Engineer: The target, a polymerase beta nucleotidyltransferase domain-containing protein from candidate-phyla bacteria, is: MSKADVKKIVKKYAKNLHKSDFPFSAIYLFGSHVTGKARKWSDIDVAVISNKLKGNKEKNILRLWQLRRDIDTRIEPLGFTVREFQNDEDPMVYEIRKTGIRIM

The starting nanobody is: QLQLVESGGGLVQPGGSLRLSCEASGFTVEDYLMAWYRQAPGKQRELVAFIRRGDITVYADSVKGRFTISRDNAKNTVYLQMNSLRPEDTAIYYCAKSKDEKYGFSMGYWGKGTPVTVSS

Computed backbone of the complex, before any changes:
Amino acid sequence: MSKADVKKIVKKYAKNLHKSDFPFSAIYLFGSHVTGKARKWSDIDVAVISNKLKGNKEKNILRLWQLRRDIDTRIEPLGFTVREFQNDEDPMVYEIRKTGIRIM
Amino acid sequence: QLQLVESGGGLVQPGGSLRLSCEASGFTVEDYLMAWYRQAPGKQRELVAFIRRGDITVYADSVKGRFTISRDNAKNTVYLQMNSLRPEDTAIYYCAKSKDEKYGFSMGYWGKGTPVTVSS
């Protein structure tokens, strides 16, 4: 699967979030599909930056996982509030900001 | 129970090398995000490098090309090979383990640190 194909899948996921009343400030692709180390069954790591996660975080994370279902089940969403995504001491925030590709 | 023991720090001249070790017990390093942080006197703690599942490694810009993080799963140990050391690398270096097996939203467990001084 090409990087272009993965970006298309992530764009579909972002459109589905929007259609499903899940607002976001940004969507990033990161992980093995960005680094070129992806394998046949590699997950599609997607960061969702959204202040909706300030509310019931567990419910909203579950919602992100539910909304991948009709798009691609390889999507693994990782959610951050805008404030959380500013914390450079968090290793995942650091990785995403440094190596991730902003899709939306 | 859970323990992270750093070693390998010391005094070294600019341009020199050190290899830091972080021996873990009570959990399997391969399953977690393992990171090196450092804190210089009067400064905020900063991320240096990490390794996570899938052998994904990430480095701070200030150390990229000079430092290499690795792990030995048989010894349950994480390493930081530090080459071309500069006075700015002087700090206490801490090994840290993520709270979560998948990703590390925050680091949950910290070693005591090992001091590194780069000075002529």

Numbering sequentially along each chain, without an antibody scheme, where do they meet?

Analyst: Mainly along one target helix. Binder Leu33, Phe50 and Met107 gather around target Pro91, while binder Leu47 and Val58 rest against target Tyr94. Salt bridges join binder Arg52 to target Glu95 and binder Asp61 to target Lys98. All structures and outcomes here are computed predictions, untested by experiment.

Engineer: The opening round puts Phe50Leu and Phe105Tyr into the binder. Phe50, in CDR2, lies against target Pro91 and Glu95; Phe105, in CDR3, grazes target Gly79, Phe80 and Asp90. Does recognition improve?

Analyst: No, predicted recognition is about the same, so the starting design stays. Leu50 keeps only target Pro91, and Tyr105 settles against target Phe80. A loss and a gain may cancel.

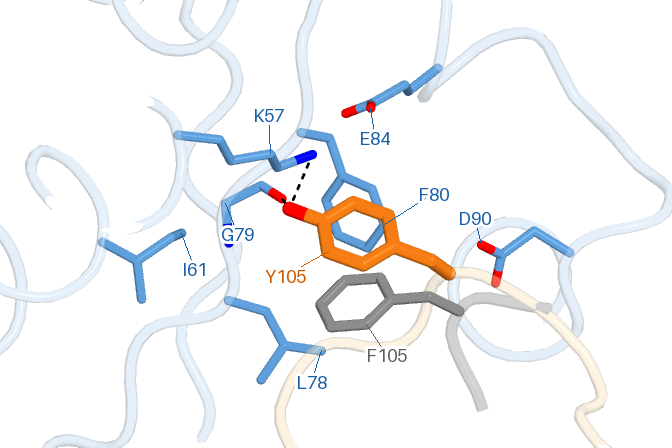
Phe105Tyr near target Gly79, Phe80 and Asp90, with the old side chain gray, the new orange and target residues blue. Each close-up shows one of several predicted models, with close polar atoms joined by dashes; only those that persist from model to model count as bonds in the text.

Engineer: Next come Arg52Tyr and Phe105His. Besides its salt bridge, CDR2's Arg52 contacts target Met92; Phe105 has only its glancing contacts. Is this an improvement?

Analyst: No, it's a predicted step backward, with no reliable pose. Losing the positive charge opposite target Glu95 is a plausible cause.

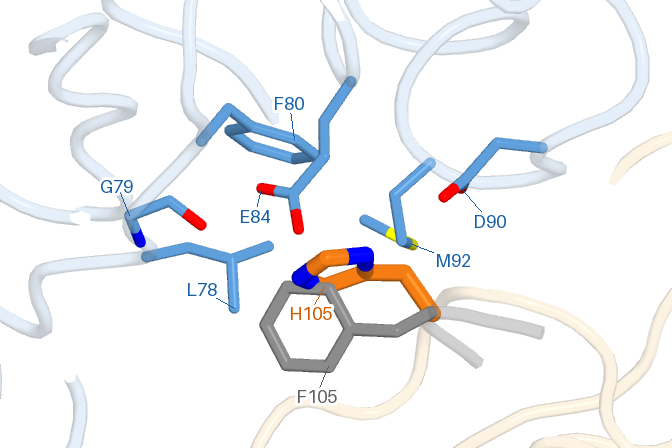
Phe105His near target Phe80, Asp90 and Met92.

Engineer: Assume Glu101Lys and Ser106Gly enter CDR3. Glu101 has no stable contact, and Ser106 brushes target Asp90. Is binding predicted to drop?

Analyst: No, it's predicted to rise sharply, and both swaps carry forward in the best design so far. Contacts at both positions are unchanged and don't explain the gain. Altered charge or loop flexibility might contribute.

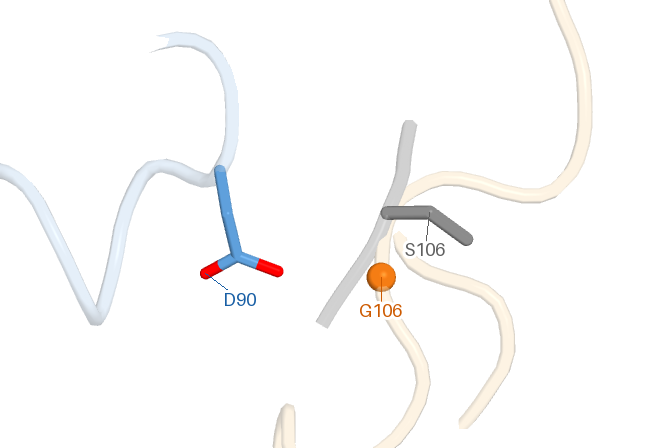
Ser106Gly beside target Asp90.

Engineer: In that design, Asp100 has no steady partner and Tyr103 leans on target Met92. Do Asp100Asn and Tyr103Glu improve recognition?

Analyst: No, predicted recognition worsens. Asn100 stays unengaged and Glu103 still reaches target Met92, but a carboxylate probably suits that greasy side chain poorly.

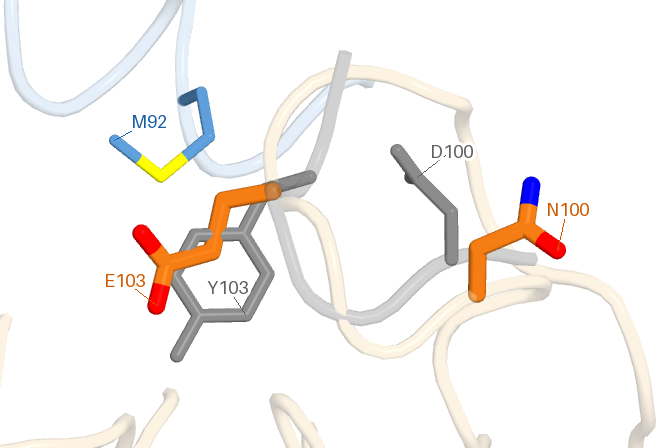
Tyr103Glu and Asp100Asn with target Met92.

Engineer: CDR1's Leu33 covers target Pro91 and Met92, and Gly104's backbone hydrogen-bonds to target Lys57. Is Leu33Asn with Gly104Ala an improvement?

Analyst: No, it's a large step backward in the model. Asn33 only grazes target Met92, Ala104 lacks the hydrogen bond, and binder Tyr103 leaves that methionine. Thinner hydrophobic cover may be responsible, despite new contacts from binder Phe50 and Arg52.

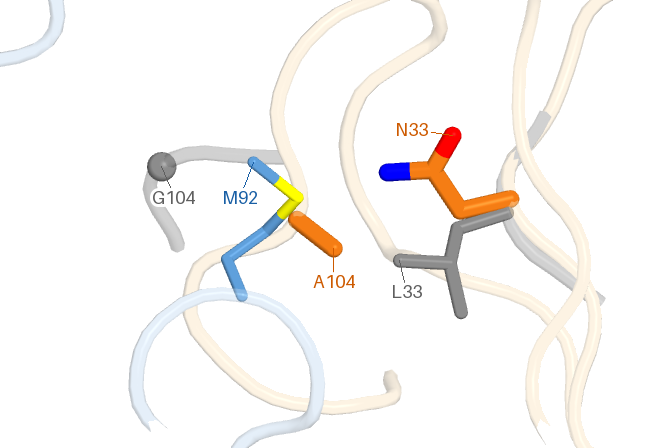
Gly104Ala and Leu33Asn near target Met92, with the old binder laid onto the new pose.

Engineer: Suppose we make Tyr103Phe and Phe105His, where the old rings rest on target Met92 and Lys57, respectively. Should binding drop?

Analyst: Yes, it's predicted to drop steeply. Phe103 keeps its contact, but His105 finds none. Either the lost packing or the missing tyrosine hydroxyl could matter.

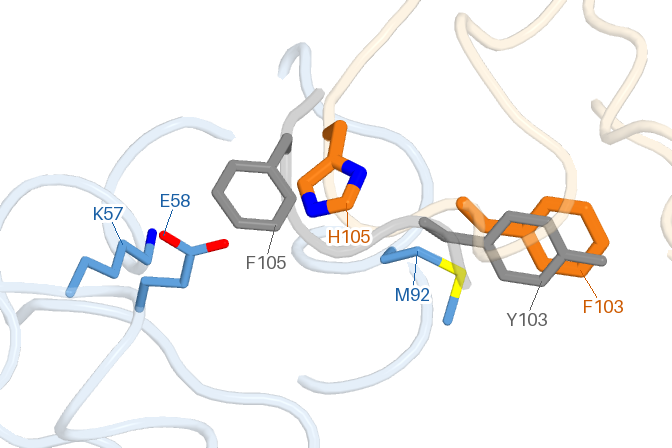
Tyr103Phe and Phe105His with target Lys57, Glu58 and Met92.

Engineer: Do Phe50Ile and Arg52Phe improve recognition? Between them, the old residues hold target Pro91, Met92 and Glu95.

Analyst: No, modelled recognition becomes far worse, and no dependable pose emerges. Phenylalanine cannot replace arginine's salt bridge, though branched isoleucine may also fit badly.

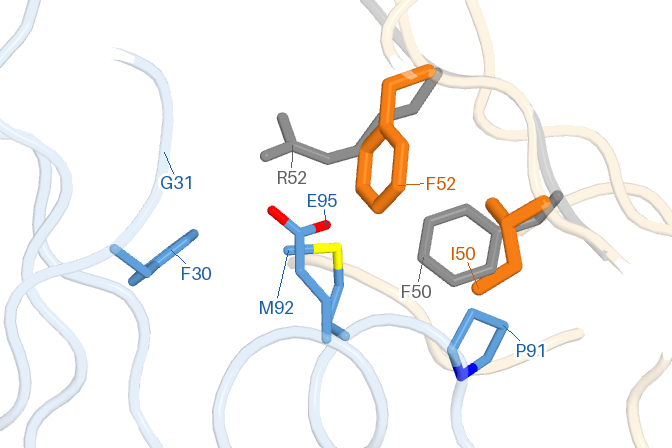
Arg52Phe and Phe50Ile, laid onto the earlier design's pose, near target Pro91, Met92 and Glu95.

Engineer: Phe50 sits on target Pro91 and Glu95, and CDR3's Lys102 forms a salt bridge with target Glu76. Does Phe50Tyr with Lys102Val beat the best design so far?

Analyst: No, it's predicted to fall far behind. Tyr50 adds hydrogen bonds to target Glu95 and the Pro91 backbone, while Val102 loses contact. The new bonds may not repay burying a hydroxyl and removing the lysine.

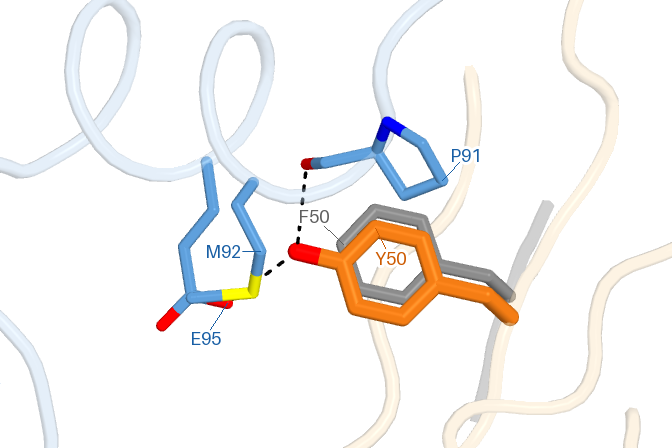
Phe50Tyr with target Pro91, Met92 and Glu95.

Engineer: Assume Lys102Val comes with Phe105Asp, replacing the partners of target Glu76 and Lys57. Is binding expected to drop?

Analyst: Yes, it's predicted to drop. Neither new residue holds a contact, although binder Tyr103 gains target Asp90. An acid near a lysine doesn't guarantee a salt bridge, and the ring's packing probably serves better.

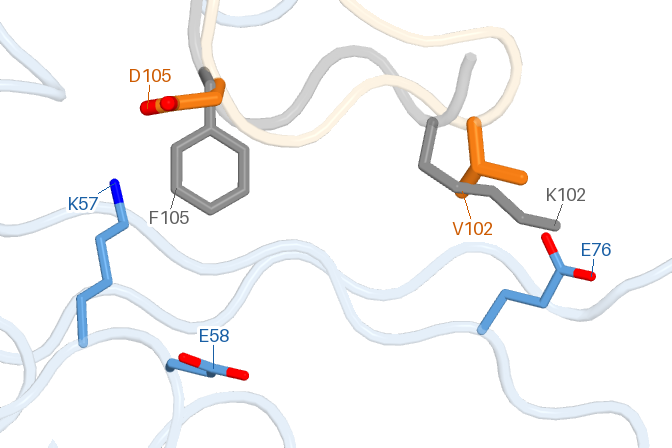
Phe105Asp and Lys102Val with target Lys57, Glu58 and Glu76.

Engineer: Phe50Trp and Phe105Trp enlarge the ring on target Pro91 and Glu95 and the ring on target Lys57. Does recognition improve?

Analyst: No, computed recognition worsens greatly. Both keep their partners, and Trp50 adds target Tyr94, so the contacts don't explain it. The extra bulk may strain the fit.

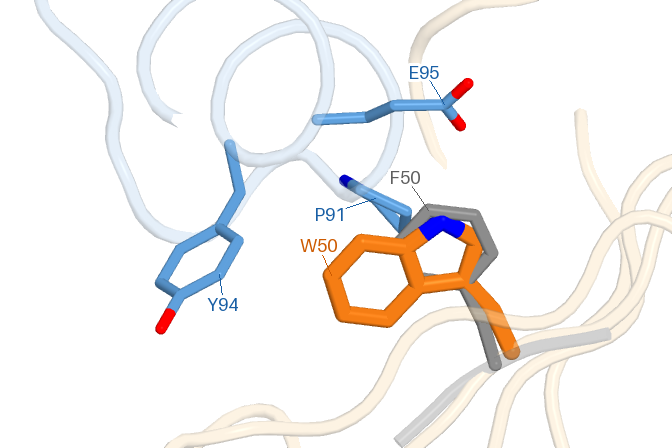
Phe50Trp with target Pro91, Tyr94 and Glu95.

Engineer: In CDR2, Val58 meets target Tyr94 and Glu95, and Tyr59 has a backbone hydrogen bond to target Lys98. Is Val58Arg with Tyr59Met an improvement?

Analyst: No, it's predicted to be on par, and isn't kept. Both new residues merely skim the target. Hydrogen bonds gained elsewhere, to target Glu89 and Asp90, may compensate.

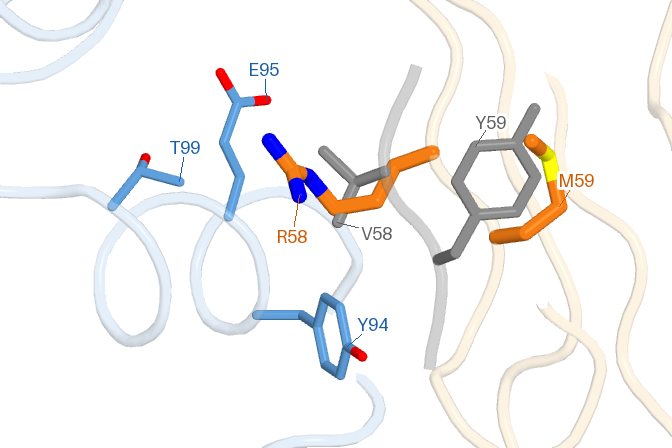
Val58Arg and Tyr59Met with target Tyr94, Glu95 and Thr99.

Engineer: Suppose the next round brings Thr57Ile and Asp100Asn, at binder positions without lasting contacts. Does binding drop?

Analyst: No, it's predicted to stay level, and neither swap carries forward. Neither makes a contact. Since Asp100Asn is tolerated here, Tyr103Glu looks the likelier culprit in their shared round.

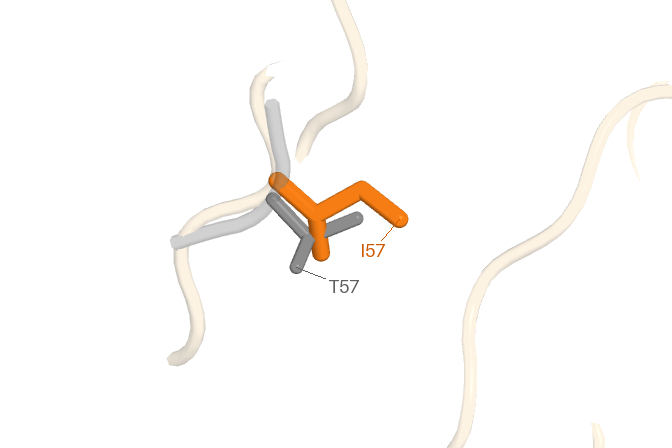
Thr57Ile, with no target residue close enough to draw.

Engineer: Do Tyr103Thr and Gly104Phe improve recognition? The old pair supplies packing against target Met92 and the backbone bond to target Lys57.

Analyst: No, predicted recognition is much poorer. Both interactions disappear: Thr103 just brushes target Leu78, and Phe104 lies against target Phe80 and Asp90. The new packing apparently cannot replace what is lost.

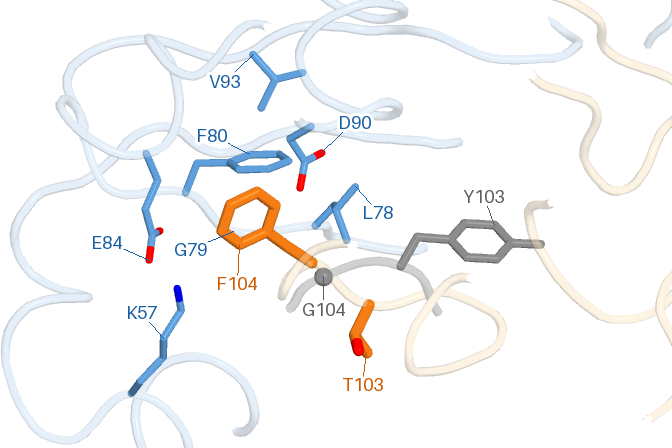
Gly104Phe and Tyr103Thr near target Lys57, Leu78, Phe80 and Asp90.

Engineer: Tyr59 bonds through its backbone to target Lys98, and Gly106 grazes target Asp90. Is Tyr59Asp with Gly106Glu an improvement?

Analyst: No, it's a major predicted setback. Asp59 keeps the bond and adds a salt bridge to target Lys98, while Glu106 has no stable contact. Glutamate may be unwelcome near acidic target Asp90, or may restrict the loop, but neither swap is isolated.

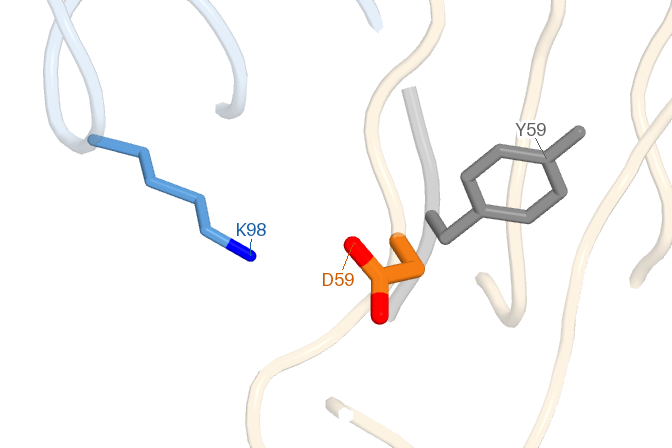
Tyr59Asp beside target Lys98.

Engineer: Assume Arg52His and Tyr103Arg. Both old residues touch target Met92, and Arg52 pairs with target Glu95. Should binding drop?

Analyst: Yes, it's predicted to drop heavily, with no trustworthy pose. That uncertainty accompanies each replacement of binder Arg52, suggesting it anchors the interface, although it never changes alone.

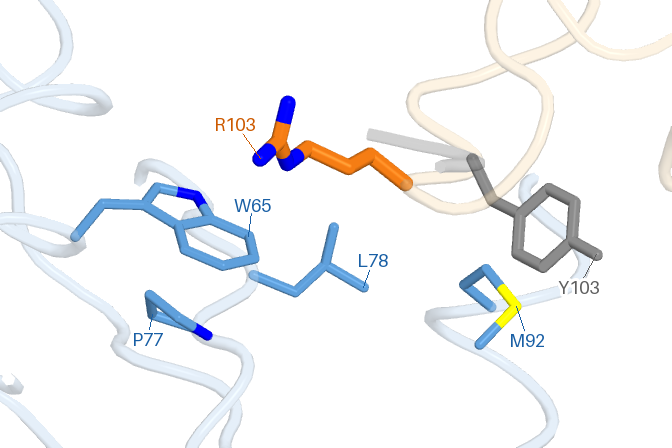
Tyr103Arg near target Trp65, Pro77, Leu78 and Met92.

Engineer: Asp31 in CDR1 and Gly108 in CDR3 make no persistent contact. Do Asp31Phe and Gly108Ser improve recognition?

Analyst: No, modelled recognition worsens markedly. Neither new residue engages the target, and CDR3 even gains contacts elsewhere, which leaves the decline unexplained.

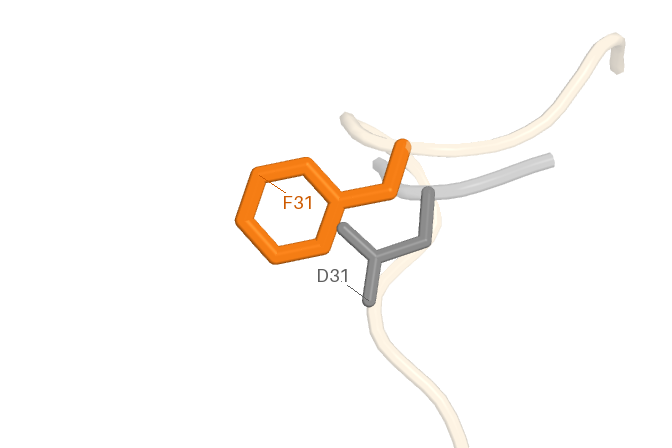
Asp31Phe, with no target residue near enough to show.

Engineer: CDR2's Arg53 forms a salt bridge with target Glu76, and Gly104 has its backbone bond to target Lys57. Does Arg53Thr with Gly104Asp beat the best design so far?

Analyst: Yes, it's a predicted improvement, and both swaps are kept. Thr53 gives up the bridge, while Asp104 retains the backbone bond and adds packing against target Ile61. Binder Tyr103 gains a hydrogen bond to target Asp90, and target Glu89 trades a salt bridge with binder Arg45 for a backbone bond with binder Leu47. A better-seated CDR3 may explain the gain, though neither swap can take sole credit.

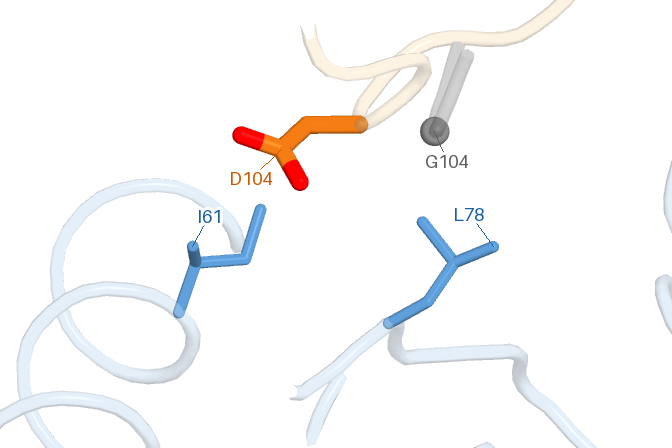
Gly104Asp with target Ile61 and Leu78.

Engineer: Which design is best overall?

Analyst: The one carrying Arg53Thr, Glu101Lys, Gly104Asp and Ser106Gly. It is predicted to bind far better than the start, with a confidently modelled interface: QLQLVESGGGLVQPGGSLRLSCEASGFTVEDYLMAWYRQAPGKQRELVAFIRTGDITVYADSVKGRFTISRDNAKNTVYLQMNSLRPEDTAIYYCAKSKDKKYDFGMGYWGKGTPVTVSS

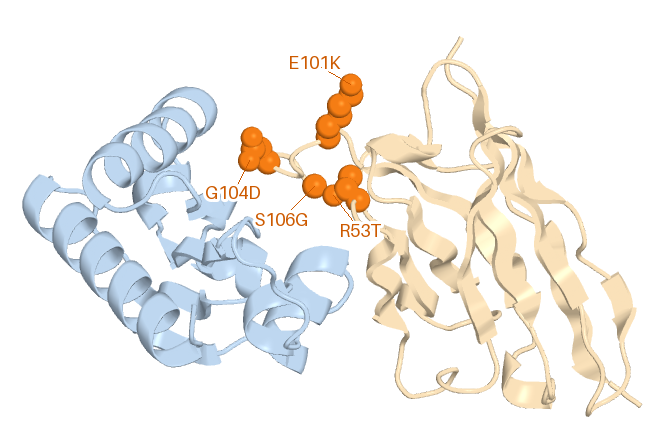
The final complex, with the target pale blue, the binder pale orange and side chains that differ from the start as orange spheres.

Engineer: What does this target want from a binder?

Analyst: The predictions favor hydrophobic cover over target Pro91, Met92 and Tyr94, supplied by binder Leu33, Leu47, Phe50 and Met107. Around that patch they favor matching charges: binder Arg52 opposite target Glu95, and binder Asp61 opposite target Lys98.

In CDR3, they favor Tyr103 against target Asp90 and Met92, a residue at 104 that preserves the backbone bond to target Lys57, as glycine and aspartate do, and a phenylalanine-sized ring at 105. Binder Lys101 and Gly106 are favored as a pair, and Lys102, which ends up against target Trp65, seems worth keeping. Binder positions 57 to 59 and 100 tolerate some change.

They disfavor replacing binder Arg52, making position 33 polar, enlarging Phe50, or putting acids at 103, 105 or 106. Because every swap comes paired with another, these preferences remain inferences, and an extra hydrogen bond or salt bridge alone doesn't ensure better predicted binding.